Nanobody variants against a bacterial ATPase

The target was an ATPase from Alphaproteobacteria: MSDEFPEGPFAGPRGGALEGDPVRKSQELMRRNLTKRFYKDVTVELRDEGHVVLLDGRQVKTPGKVTLALPDARLAEAVAAEWRAQKTHIDPGVMHLTRIVNSGIEAVPAKHAEVADDIAGYAGTDLLCYRAQSPERLVLQQARHWDPVLAWAEETFGARFILAGGVMHVAQPPHSLEAIRAAVRAYDSLHLAALHTATTLTGSVLLALALTQGHLTPDAVWAAAFVDENWNAELWGADAEALQTRALKRQEFDAAAFVLGIG

The starting nanobody, numbered sequentially along its chain, was: EVQLVESGGGLVQPGRSLTLSCAASGFVVELHPVGWYRQAPGKQRELVAAITDVEIYYIDSVRGRFTISRDNAKNSIYLQMNSLRPEDTALYYCARGNRDSYDPSRFTYWGQGTQVTVSS

Folding the sequences together gives this model.
């Protein structure tokens, strides 16, 4: 008589997650309230404050009304391309570079140390430290992708990490956490904004630093971030909805990688 | 280190208002998706409202009555609840998403919750 689990907290693999996917619902609601595109021409000009993006000659501003002025022409042109690519409506949800740049110009400079500490705090719960104990093939796949990054972190920052099985929190060595904090604090506000995005999307400040410092390509970082999901998809087939969500997040990750590659 | 501390719950009559507050530490509120969830007795925890840098979301049953906001200087999140109904009775939780996601299976940080009870 154990076929009756009406309150089963572990509904089938897709049951609970589909109902509780607020990201998908949020994106749909955003699209319903989008501003109509009101501009025809998008240009970039160099001004005293930097490279600005112009919509029919009017300067783009951040949500807090600060001029969107950038130190690098390639970044300004890439942001301008996002504004040119808008169709009948302006969709902020797909303007990933503009969102990162807004943060780097407005939010991060006022709270640089706090943002750096936010990012560095991921080292205490870094994805790469939480290992499968079975099956052996998954354990080996994690080791293949993650061990080299941990070795690189030790060589580069003197930061060693303790590995844990399962989901229980493990306290990391304070000297390792401080080394990561120092490395993160050294970035300027624009790079820090992009580093925050890469860290949150991958669940790993170590992967984000490996990307930033050229140890791994964007493809290698993304593969490392999704070892578990990719392994499950190889065994059981991919969930189309999960793949679509990941593809959208990959676009935001690529934008962060582009910013981290500038300068 | 990440901590979320809710306050402002209580017992109120239908039609009245409450403001819930959430003091956050260990992260910068404006750089993360944050939200309010609730759990009524015998029910699953459900998202009520969420806020990001590009969008504000509400479930249909609270739209027009509840307002989520944040105060970035105080690193705090609020839920203004107007026109309260008995079905709003629940334990309300402040939460932070981990991957710019409102997926409940991926939220890693939750507060202790604050009880809201709406009855005559």
């Amino acid at each position: 008589m154990s076929d009756e689990f009406p309150e089963g907290p572990f509904a089938g693999p897709r049951g609970g997650a589909l109902e509780g996917d607020p990201v998908r619902k949020s994106q749909e609601l955003m699209r319903r309230n989008l501003t109509k595109r009101f501009y025809k021409d998008v240009t970039v000009e160099l001004r005293d404050e930097g490279h600005v993006v112009l919509l029919d000659g009017r300067q783009v501003k951040t949500p807090g009304k600060v001029t969107l002025a950038l130190p690098d022409a390639r970044l300004a042109e890439a942001v301008a391309a996002e504004w040119r690519a808008q169709k009948t409506h302006i969709d902020p949800g797909v303007m990933h570079l503009t969102r990162i740049v807004n943060s780097g110009i407005e939010a991060v400079p006022a709270k640089h140390a706090e943002v750096a500490d936010d990012i560095a705090g991921y080292a205490g719960t870094d994805l790469l430290c939480y290992r499968a104990q079975s099956p052996e093939r998954l354990v080996l796949q994690q080791a293949r992708h993650w061990d080299p990054v941990l070795a690189w972190a030790e060589e580069t920052f003197g930061a060693r990490f303790i590995l844990a099985g399962g989901v229980m929190h493990v306290a990391q060595p304070p000297h390792s956490l401080e080394a990561i904090r120092a490395a993160v604090r050294a970035y300027d506000s624009l790079h820090l904004a992009a580093l925050h995005t890469a860290t949150t999307l991958t669940g790993s400040v170590l992967l984000a630093l490996a990307l930033t410092q050229g140890h791994l390509t964007p493809d290698a970082v993304w593969a490392a971030a999704f070892v578990d999901e990719n392994w499950n998809a190889e065994l059981w087939g991919a969930d189309a909805e999960a793949l679509q969500t990941r593809a959208l997040k990959r676009q935001e990750f690529d934008a962060a990688a582009f910013v981290l590659g500038i300068g | 280190e990440v901590q979320l501390v809710e306050s402002g719950g209580g017992l109120v009559q239908p039609g009245r208002s409450l403001t819930l507050s959430c003091a956050a530490s260990g992260f910068v509120v404006e750089l993360h998706p944050v939200g309010w969830y609730r759990q009524a007795p015998g029910k699953q925890r459900e998202l009520v409202a969420a806020i990001t840098d590009v969008e504000i979301y509400y479930i249909d049953s609270v739209r027009g009555r509840f307002t989520i906001s944040r105060d970035n200087a105080k690193n705090s999140i609020y839920l203004q609840m107007n026109s309260l109904r008995p079905e709003d009775t629940a334990l309300y939780y402040c939460a932070r998403g981990n991957r710019d996601s409102y997926d409940p299976s991926r939220f890693t940080y939750w507060g202790q919750g604050t009880q809201v009870t709406v009855s005559s």

Every effect came from comparing predicted interfaces, so structures and outcomes alike were computed, not measured.

The first trial swapped L to I at binder position 31, in CDR1. Predicted binding to the target was severely impaired. Leucine had rested against target V115 and H196, whereas isoleucine left no reliable pose. Both are hydrophobic, so shape probably mattered. The starting design remained the current lead.

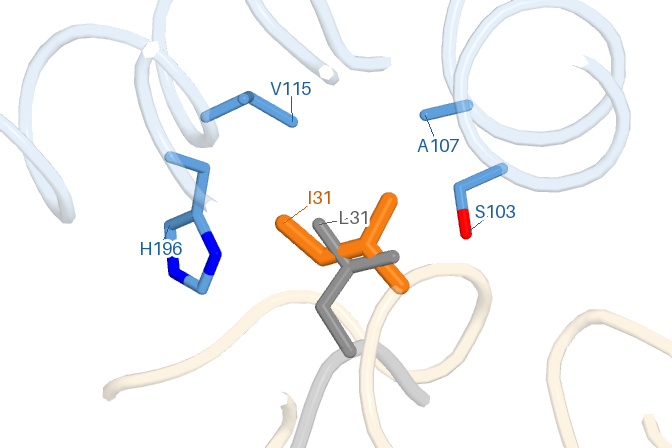
L to I at position 31, with the old side chain gray, the new one orange, and target S103, A107, V115 and H196 blue. The close-ups each come from a single predicted structure, whose polar contacts are dashed; the description keeps to bonds found in a majority of the models.

Next came two CDR3 swaps, S to P at position 101 and Y to F at position 102. Modelled binding strength seemed lower than for the current lead. Position 101 grazed target K249 before and after, and neither ring at 102 made steady contact. The pose shifted, but the contacts did not explain the loss.

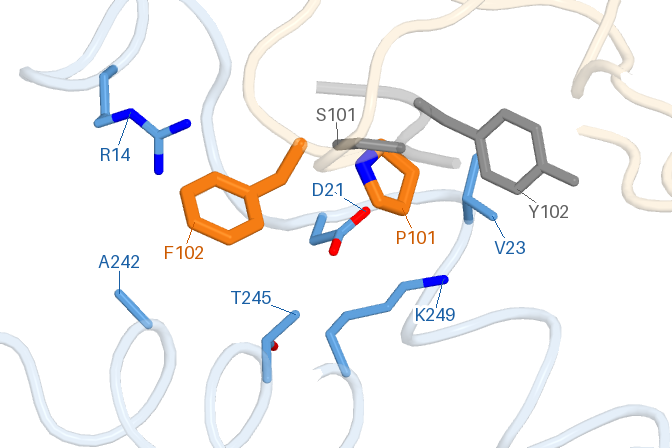
S to P at 101 and Y to F at 102, overlaid near target V23, A242 and K249.

The third trial paired L to N at position 31 with Y to V at position 102. The prediction was strongly unfavorable, and the binder could not be placed with confidence. Y102 had no steady partner, so suspicion fell on putting a polar amide where leucine had met target V115 and H196.

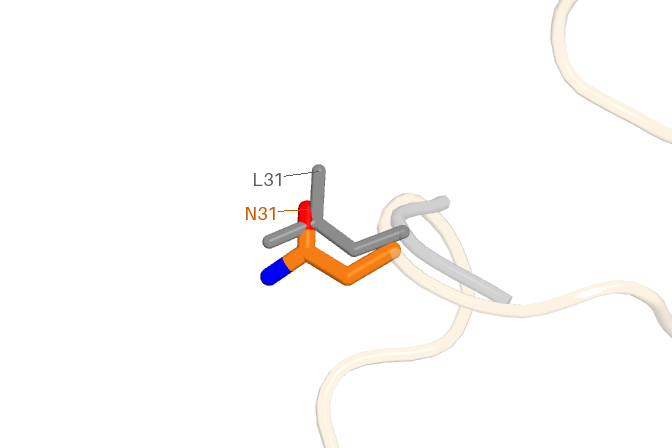
L to N at position 31, with the old binder laid onto the new pose.

Introduced alone, S to D at position 101 improved the predicted affinity, and this variant became the current lead. Serine had brushed target K249, while aspartate held no steady contact. However, the pose shifted, and binder R99 gained a hydrogen bond to target T197 and a salt bridge to E252, though it also approached the target's own positive R99. The benefit may therefore have been indirect.

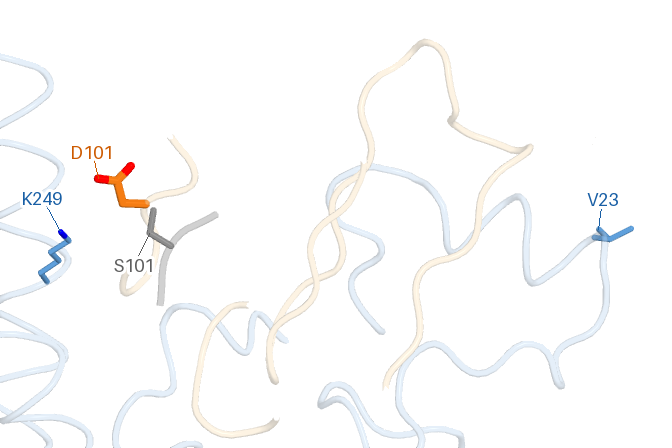
S to D at position 101, near target V23 and K249.

The fifth trial combined E to D at position 30, in CDR1, with V to I at position 54, in CDR2. Computed binding was badly impaired, with no trustworthy pose. E30 had touched target A107 and formed a salt bridge with K111, while V54 had nestled against target F10, P92 and R99. The shorter acid or the bulkier hydrophobe could have been responsible.

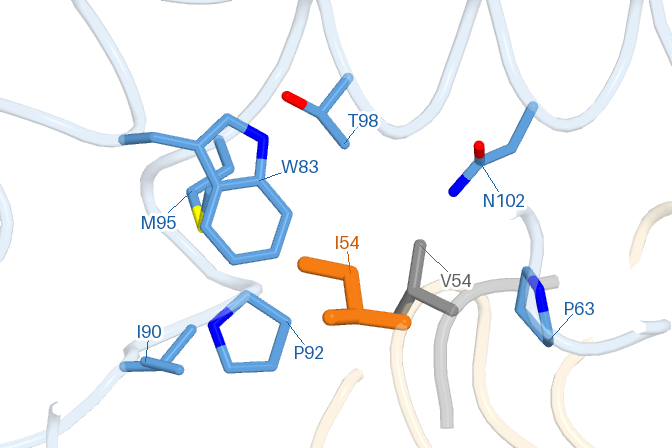
V to I at position 54, overlaid near target I90, P92 and M95.

Then came P to V at position 33, in CDR1, and I to T at position 59, in CDR2. Predicted binding strength seemed higher than for the current lead, and both swaps were carried forward. Neither old residue had made steady contact, and of the new ones only T59 even grazed the target, at L18. In the shifted pose, though, binder I51 and I56 met target P13, and V54 formed a backbone hydrogen bond with target R14. Better seating of CDR2 perhaps outweighed the loss of binder R99's bond to target T197.

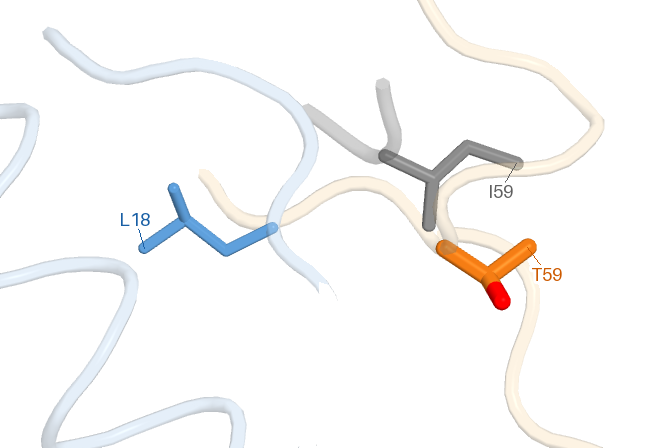
I to T at position 59, beside target L18.

The seventh trial swapped T to V at position 52, in CDR2, and N to L at position 98, in CDR3. The modelled effect was very unfavorable. Position 98 kept its backbone hydrogen bond to target Y122, but position 52 lost its light touch on target P13. The pose moved, and binder V54 lost target R14, P92 and R99, suggesting a disturbed CDR2.

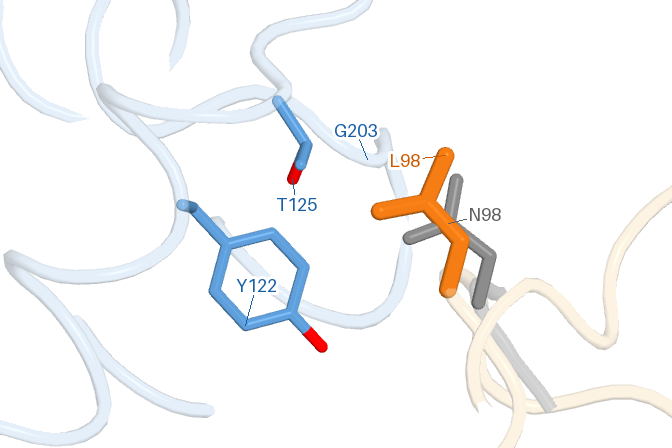
N to L at position 98, near target Y122, T125 and G203.

Introduced together, L to S at position 31 and D to E at position 101 greatly compromised the expected affinity. No dependable pose remained. In the current lead, D101 had by now formed a salt bridge with target K249. Glutamate kept that charge, so the likelier cause was small, polar serine replacing leucine against target V115 and H196.

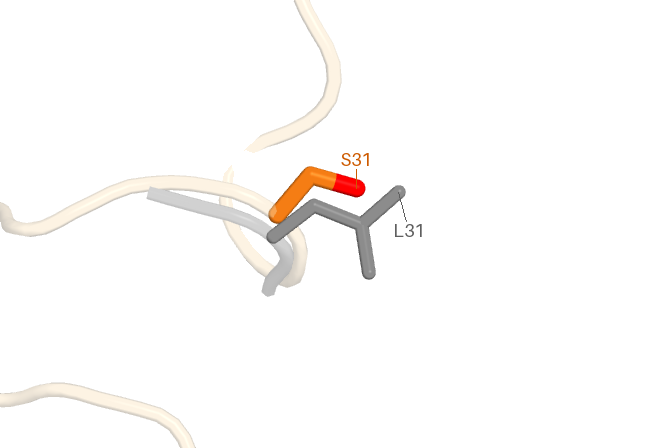
L to S at position 31, with the old binder laid onto the new pose.

The ninth trial made two CDR3 swaps, Y to Q at position 102 and R to K at position 106. Predicted binding was roughly preserved, and the current lead stayed. Glutamine reached target A242 where tyrosine had had no steady partner, and position 106 remained unengaged. Binder R99 added contacts with target L201 and K249, but binder D100 neared the like-charged target E229, possibly offsetting the gains.

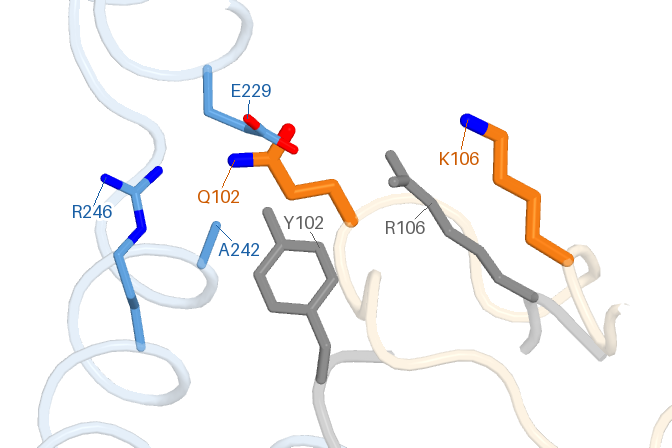
Y to Q at 102 and R to K at 106, overlaid near target E229, A242 and R246.

Next were V to W at position 28, in CDR1, and I to W at position 51, in CDR2. Computed binding strength seemed far below the current lead's. V28 had lain against target E114 and V115, its backbone bonded to D118, and I51 against target P13. In a different pose, W28 met target K111 and W51 met P63 and G64. The large rings probably did not fit the original arrangement.

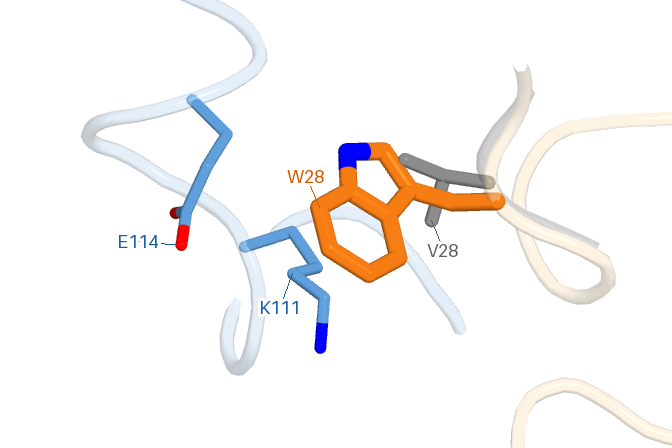
V to W at position 28, overlaid near target K111 and E114.

The eleventh trial joined T to W at position 52 with D to I at position 101. The prediction was heavily unfavorable. Position 52 traded target P13 for V23, and position 101 exchanged its salt bridge to target K249 for contact with L201. As the pose shifted, binder I51 left target P13, and V54 and I56 lost their backbone bonds to target R14. Either swap could have contributed.

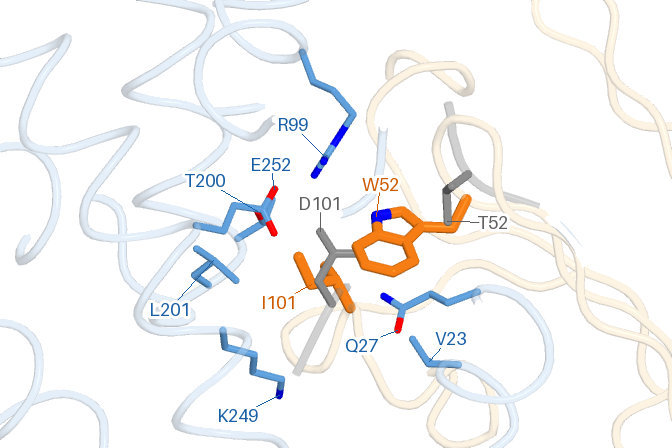
T to W at 52 and D to I at 101, near target V23, L201 and K249.

Placed in the binder together, T to V at position 52 and P to A at position 104, in CDR3, sharply compromised the modelled affinity. V52 leaned on target V23 instead of grazing P13, position 104 still lacked steady contact, and binder V54 again lost target P92 and R99. The repetition suggested that threonine's hydroxyl helped position CDR2, although this swap was never tested alone.

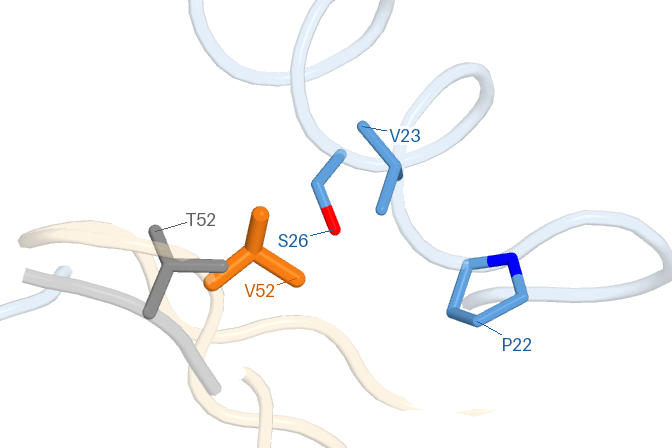
T to V at position 52, near target P22, V23 and S26.

The thirteenth trial swapped P to L at position 104 and F to P at position 107, both in CDR3. Predicted binding was improved, and the pair entered the current lead. Unlike proline, L104 reached S26 and M30 on a target helix, while position 107 made no steady contact either way. The added hydrophobic packing was a plausible cause, even as binder E55 drew near the like-charged target D91, but the swaps were not separated.

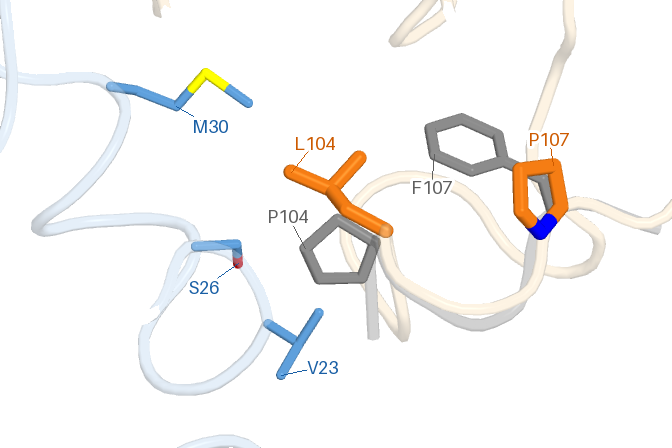
P to L at 104 and F to P at 107, near target V23, S26 and M30.

Then came V to I at position 54 with R to L at position 99, in CDR3. Expected binding strength seemed lower than for the current lead. I54 kept valine's partners, target F10, P92 and R99. The binder's arginine, however, had hydrogen-bonded to the target backbone at L201, T202 and A225, lain against F226 and paired with E229. Leucine only skimmed T200, L201 and G203. Losing that polar network probably outweighed new contacts elsewhere.

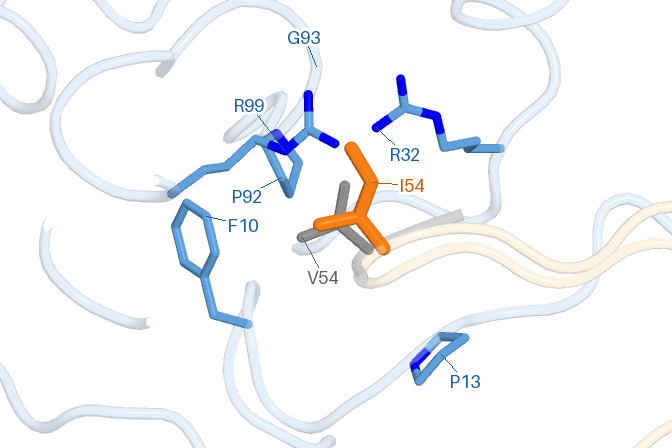
V to I at position 54, near target F10, P92 and R99.

The best design came from the thirteenth trial and was predicted to bind far better than the start. It carried V33, T59, D101, L104 and P107: EVQLVESGGGLVQPGRSLTLSCAASGFVVELHVVGWYRQAPGKQRELVAAITDVEIYYTDSVRGRFTISRDNAKNSIYLQMNSLRPEDTALYYCARGNRDDYDLSRPTYWGQGTQVTVSS

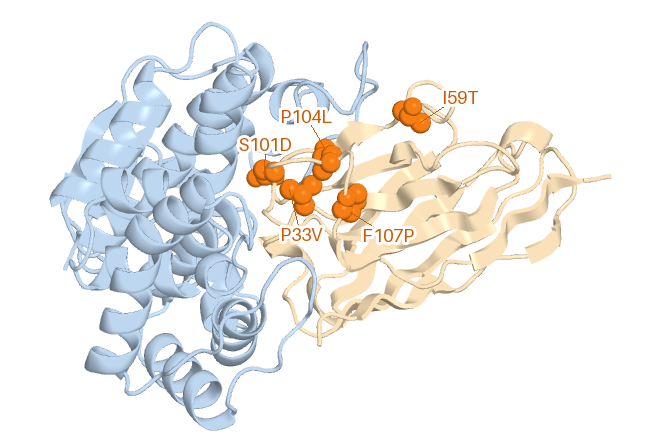
The final complex, with the target pale blue, the binder pale orange and side chains that differ from the start as orange spheres.

So what did this target want from a binder? In CDR1, the predictions favored a compact V28 and, most clearly, leucine at 31 against target V115 and H196. Alongside them, acidic E30 paired with target K111, and H32, never varied, bonded to target D118 and H196. In CDR2, they favored threonine at 52 and modest hydrophobes at 51, 54 and 56 along target F10, P13 and P92, with D53 meeting target R99. In CDR3, they favored arginine at 99 reaching target E229, aspartate at 101 near target K249, and leucine at 104 against target M30.

The predictions argued against replacing L31, even with isoleucine. On the less certain evidence of paired swaps, they also argued against tryptophan at 28, 51 or 52, valine at 52, and hydrophobes in place of the charges at 99 and 101.